# Mutating a minibinder against a molybdate transport protein

The target was the molybdate transport system ATP-binding protein from Carboxydocella.

Target sequence: MLQANFYKKMPMYDLNVNFQITNEVLVIYGPSGAGKSTILHCIAGMVTPEKGLIKFGEKIFYSHKQGLQLPVRKRGIGFVFQEFALFPHLSVKENILYGMRRKGKTTVDFDEIIDILRIRPLLTSYPGSISGGEKQRVALARALVSAPDLLLMDEPMSALDWDLRKTIQRELKQMQKRWQIPMIVVTHDLQEGEYLADKMLLLEKGQQIWGRLA

Starting binder sequence: MSEAFYSLMMEYMIPVRAAMQAKDLEELIFVFKDMVSQLEELKKESTDPEEIKNIEELIEKTKEEIEKLQ

All structures and binding effects described here were computed rather than measured.

## 1. Valine at position 58

Valine in place of the binder's Leu58 left predicted affinity about the same. From helix 3, leucine had rested against the target's Leu90 and Tyr98. The shorter valine kept only Leu90, while the binder's Tyr6 and Met10 picked up contact with Tyr98, perhaps compensating. The starting sequence remained the working design.

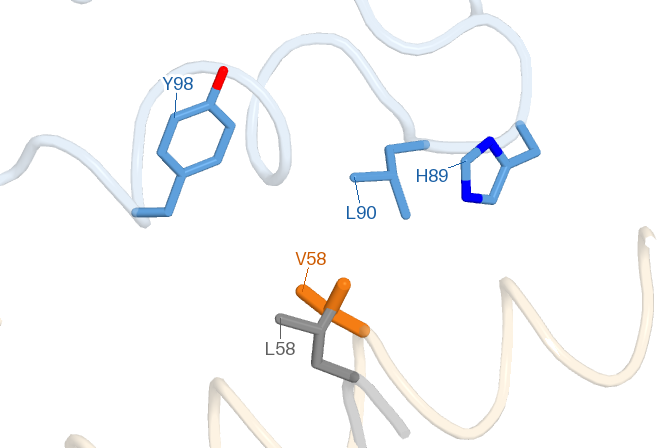
Valine (orange) in place of Leu58 (gray), with the target's His89, Leu90 and Tyr98 in blue. These views use one predicted model apiece and draw its polar contacts as dashes; the text counts only contacts that most of the models share.

## 2. Valines at positions 14 and 58

With valine in place of both Ile14 and Leu58, the variant ranked about level with the working design and was not kept. In helix 1, Val14 still met the target's Phe81 but no longer reached its Met46, and Val58 again lost the target's Tyr98. Both sites seemed to tolerate a smaller hydrophobic side chain.

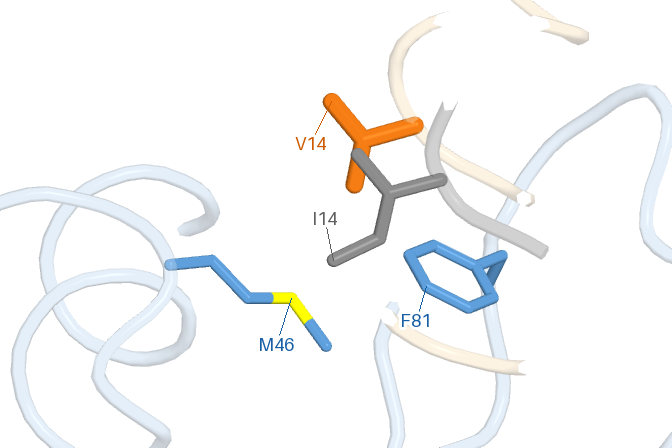
Valine in place of Ile14, with the target's Met46 and Phe81.

## 3. Leucine at position 32

Leucine in place of Phe32 was predicted to impair binding. The phenylalanine, on helix 2, had lain against Pro88 and His89 in a target loop, whereas leucine only grazed His89. A broad, flat ring probably covered that surface better than a branched chain.

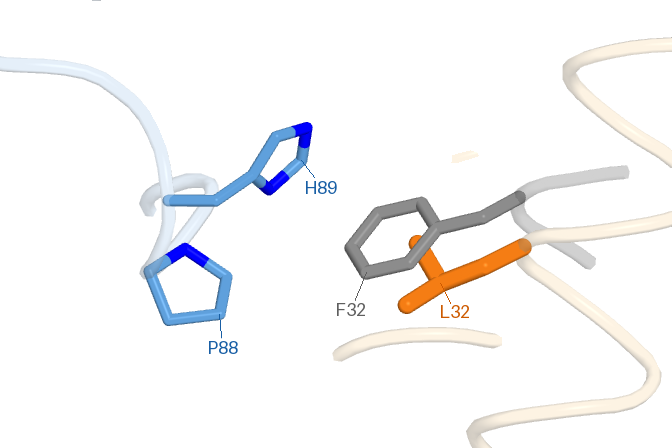
Leucine in place of Phe32, with the target's Pro88 and His89.

## 4. Proline at 11, isoleucine at 58

Predicted affinity fell with proline in place of Glu11 and isoleucine in place of Leu58. Glu11 had formed a salt bridge with the target's Arg73, while proline touched the neighbouring Val72 instead. Ile58 kept the target's Leu90 but lost its Tyr98. Proline may have strained helix 1, although neither mutation was tested alone.

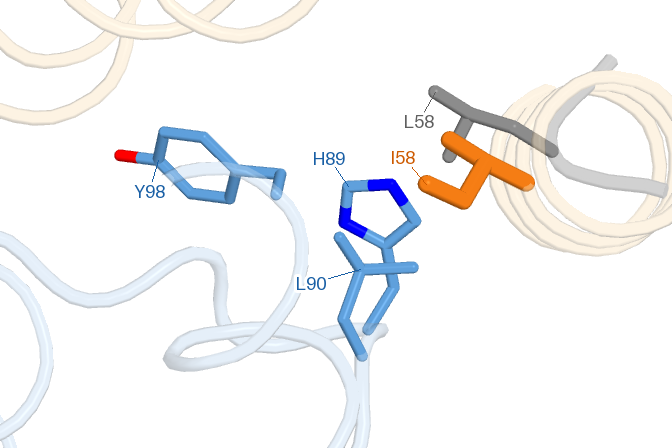
Isoleucine in place of Leu58, with the target's His89, Leu90 and Tyr98.

## 5. Tyrosine at 11, leucine at 16

A variant with tyrosine in place of Glu11 and leucine in place of Val16 ranked lower. Tyr11 gave up the target's Arg73 and found no stable partner. Further along helix 1, Leu16 kept the target's Phe87 and also reached its Pro88. That added contact did not rescue the pair, and either mutation could have been responsible.

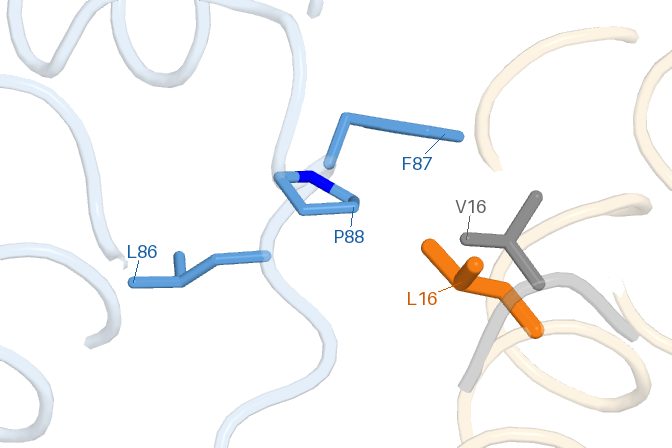
Leucine in place of Val16, with the target's Leu86, Phe87 and Pro88.

## 6. Glutamate at position 13

Glutamate in place of Met13 was expected to reduce affinity. This helix 1 methionine had nestled among the target's Ala85, Phe87 and Arg142. Glutamate lost Ala85 but gained a salt bridge to Arg142 and a hydrogen bond to the target's Tyr98. Those bonds may not have repaid the cost of stripping water from a charge in a partly hydrophobic site.

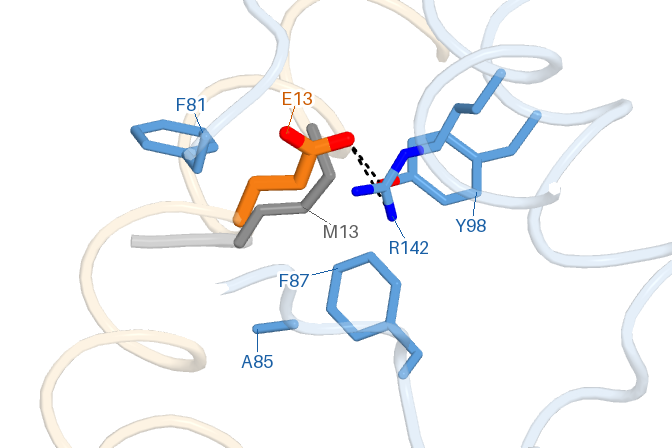
Glutamate in place of Met13, with the target's Ala85, Phe87, Tyr98 and Arg142.

## 7. Tyrosine at 32, leucine at 35

With tyrosine in place of Phe32 and leucine in place of Met35, the binder was predicted to bind more weakly. Tyr32 held the target's His89 but not its Pro88. Leu35 scarcely reached the target's Phe87, which methionine had pressed against, and the binder's Tyr12 lost that ring too. Together, the helix 2 mutations appeared to loosen the fit around this loop.

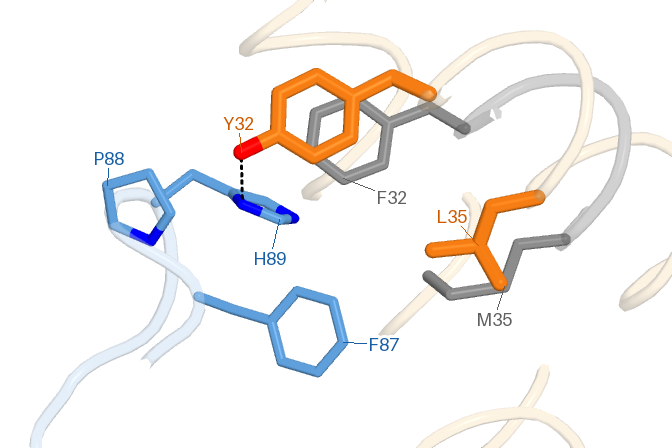
Tyrosine in place of Phe32 and leucine in place of Met35, with the target's Phe87, Pro88 and His89.

## 8. Lysine at position 58

Predicted affinity fell sharply with lysine in place of Leu58. The variant could not be placed reliably on the target, so its contacts were unknown. Since valine had been tolerated here, the likely problem was bringing a charge to the hydrophobic patch formed by the target's Leu90 and Tyr98.

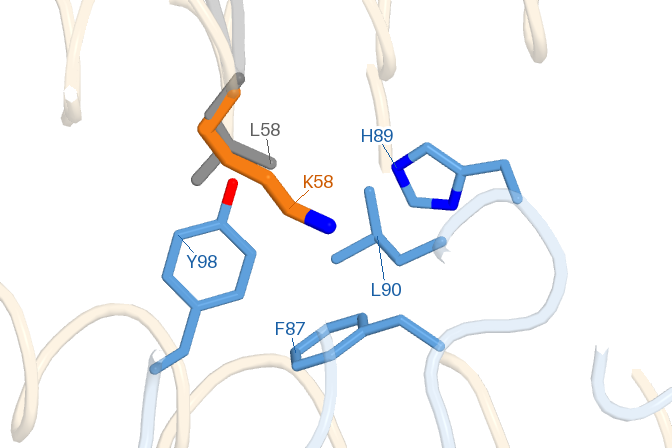
Lysine in place of Leu58, overlaid on the working design's pose, with the target's Leu90 and Tyr98.

## 9. Phenylalanine at 10, glycine at 12

Phenylalanine in place of Met10, combined with glycine in place of Tyr12, ranked lower. Met10 had only brushed the target's Ile77 and Phe79, while Tyr12 had leaned on its Phe87. No trustworthy binding arrangement emerged, so new contacts could not explain the result. Glycine removed a ring and may have destabilized helix 1, or phenylalanine may have fitted poorly.

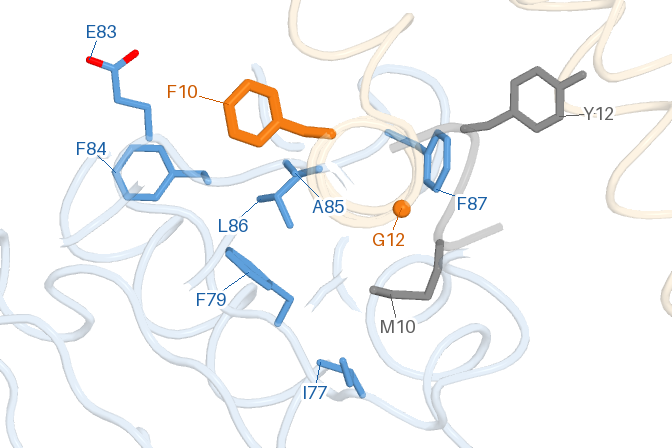
Phenylalanine in place of Met10 and glycine in place of Tyr12, overlaid on the working design's pose, with the target's Ile77, Phe79 and Phe87.

## 10. Histidine at 11, proline at 65

Histidine in place of Glu11 and proline in place of Glu65 were together predicted to impair binding. His11 lost the salt bridge to the target's Arg73 and made no lasting contact. Pro65 still touched the target's His89, but proline lacks a backbone amide hydrogen and could have disturbed helix 3. The two effects could not be separated.

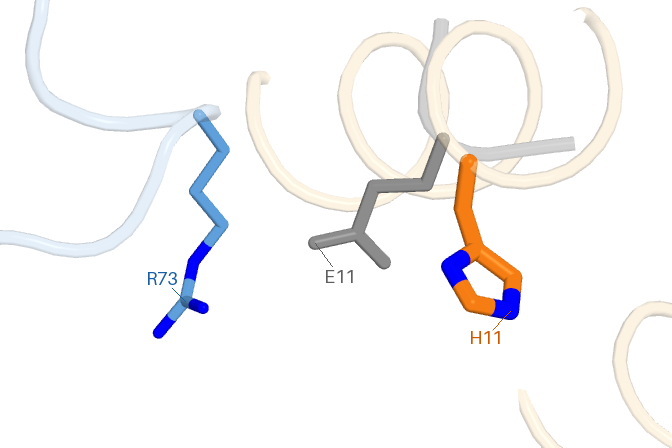
Histidine in place of Glu11, with the target's Arg73.

## 11. Glutamate at position 61

Glutamate in place of Lys61 was expected to reduce affinity greatly. This helix 3 lysine had lain along the target's Leu90 and formed a salt bridge with its Glu94. The variant's position on the target was uncertain, but reversing the charge plausibly turned attraction into repulsion. The working design was still the starting sequence.

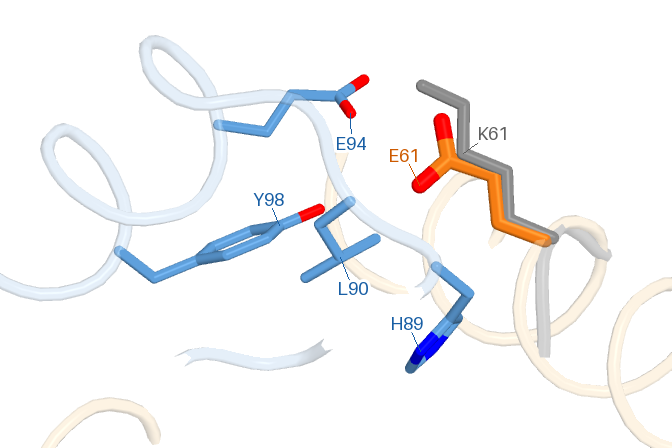
Glutamate in place of Lys61, overlaid on the working design's pose, with the target's Leu90 and Glu94.

## 12. Aspartate at 11, histidine at 17

With aspartate in place of Glu11 and histidine in place of Arg17, the variant was predicted to bind more tightly and became the working design. On helix 1, His17 kept arginine's contact with the target's Ala85 and added its Glu83, while the binder's Met13 gained the target's Phe81. The shorter Asp11 stayed acidic but hardly reached the target's Arg73. A compact ring may have suited position 17, though the gain belonged to the pair.

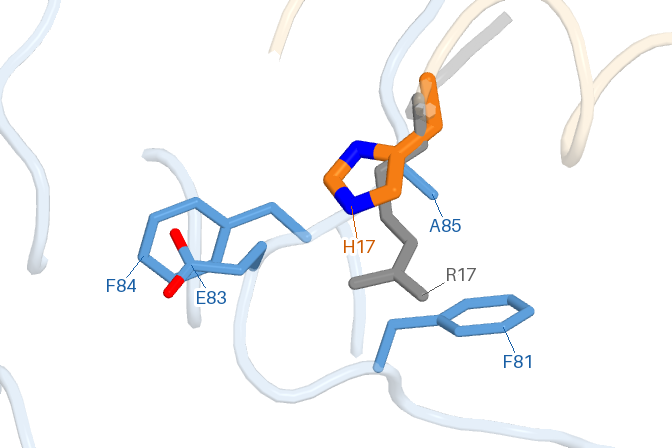
Histidine in place of Arg17, with the target's Phe81, Glu83 and Ala85.

## 13. Proline at position 6

Proline in place of Tyr6 was predicted to improve binding and was carried forward. Tyrosine had contacted the target's Gly99 and Arg101, and proline touched these as well as Met100 between them. The binder's Glu3, Met10 and Asn54 also gained the target's Arg101, Val72 and Tyr98, respectively. Proline is often tolerated near the start of a helix, and its small ring may have let helix 1 settle against this loop.

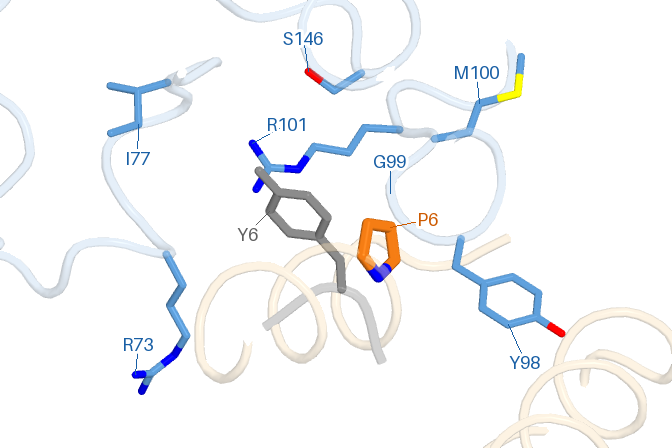
Proline in place of Tyr6, with the target's Gly99, Met100 and Arg101.

## 14. Valine at 3, tyrosine at 32

The variant with valine in place of Glu3 and tyrosine in place of Phe32 ranked far lower and was dropped. In the binder's opening loop, Val3 lost glutamate's contact with the target's Arg101. Tyr32 again missed the target's Pro88, and the binder's Met13 lost the target's Ala85. Removing an acid beside arginine and adding a hydroxyl to the ring could both have contributed.

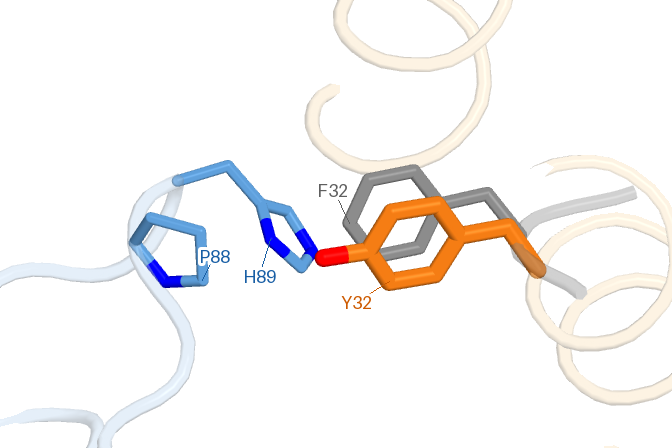
Tyrosine in place of Phe32, with the target's Pro88 and His89.

## 15. Aspartate at 7, histidine at 10

Predicted affinity rose with aspartate in place of Ser7 and histidine in place of Met10, and both joined the working design. Asp7 kept serine's contact with the target's Arg73 and added a salt bridge to its Arg101. His10 left the target's Val72 to rest on its Gly99 and hydrogen-bond to that backbone. The binder's Glu3 also gained a hydrogen bond to the backbone of the target's Lys103. Polar groups on helix 1 seemed to suit this basic region, though neither mutation was isolated.

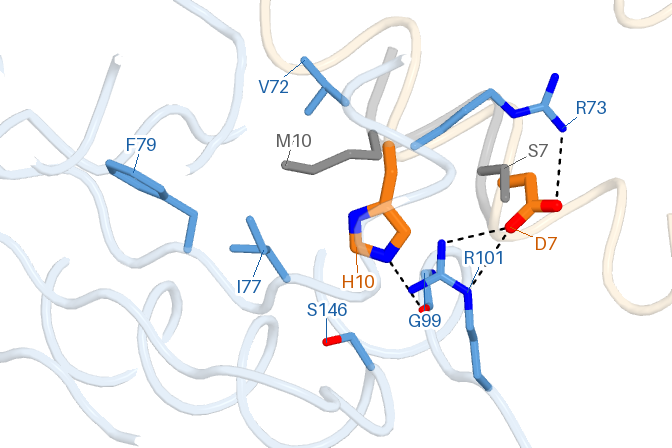
Aspartate in place of Ser7 and histidine in place of Met10, with the target's Val72, Arg73, Gly99 and Arg101.

## The final design

Variant 15 was the best overall, carrying Pro6, Asp7, His10, Asp11 and His17. It ranked far higher than the start, and its interface was predicted with confidence. In this complex, Asp11 did form a salt bridge with the target's Arg73.

Final binder sequence: MSEAFPDLMHDYMIPVHAAMQAKDLEELIFVFKDMVSQLEELKKESTDPEEIKNIEELIEKTKEEIEKLQ

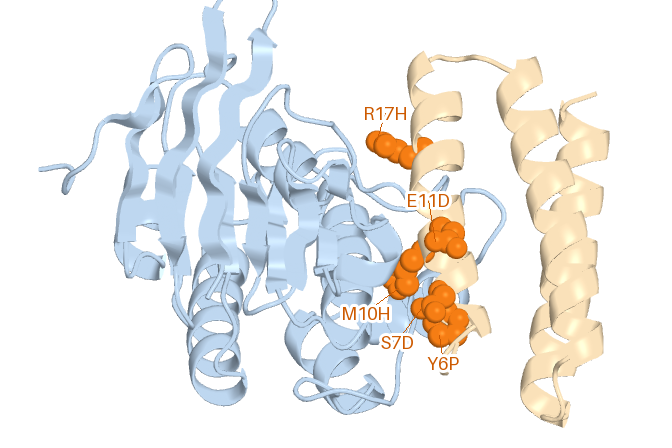
The final complex, with the target in pale blue, the binder in pale orange and the side chains that differ from the start as orange spheres.

## What this target wants from a binder

The predictions favored hydrophobic cover over the target's Phe87, Leu90 and Tyr98. The binder's Met9, Tyr12, Met13, Val16 and Met35 surrounded Phe87, its Phe5 met Tyr98, and its Leu58 spanned Leu90 and Tyr98. Phenylalanine was the preferred residue tried at binder position 32, beside the target's His89, while positions 14 and 58 tolerated valine.

Around that core, the predictions favored complementary charges: binder Lys61 for the target's Glu94, and acids at binder positions 3, 7 and 11 near the target's Arg101 and Arg73. They also favored proline at 6 and histidines at 10 and 17 against the target's loops. Support for the acids and histidines came only from paired mutations.

The clearest things to avoid were an acid at binder position 13 or 61, lysine at 58 and leucine at 32. Pairs that included tyrosine at 32, or put proline or glycine further into a helix, also ranked lower.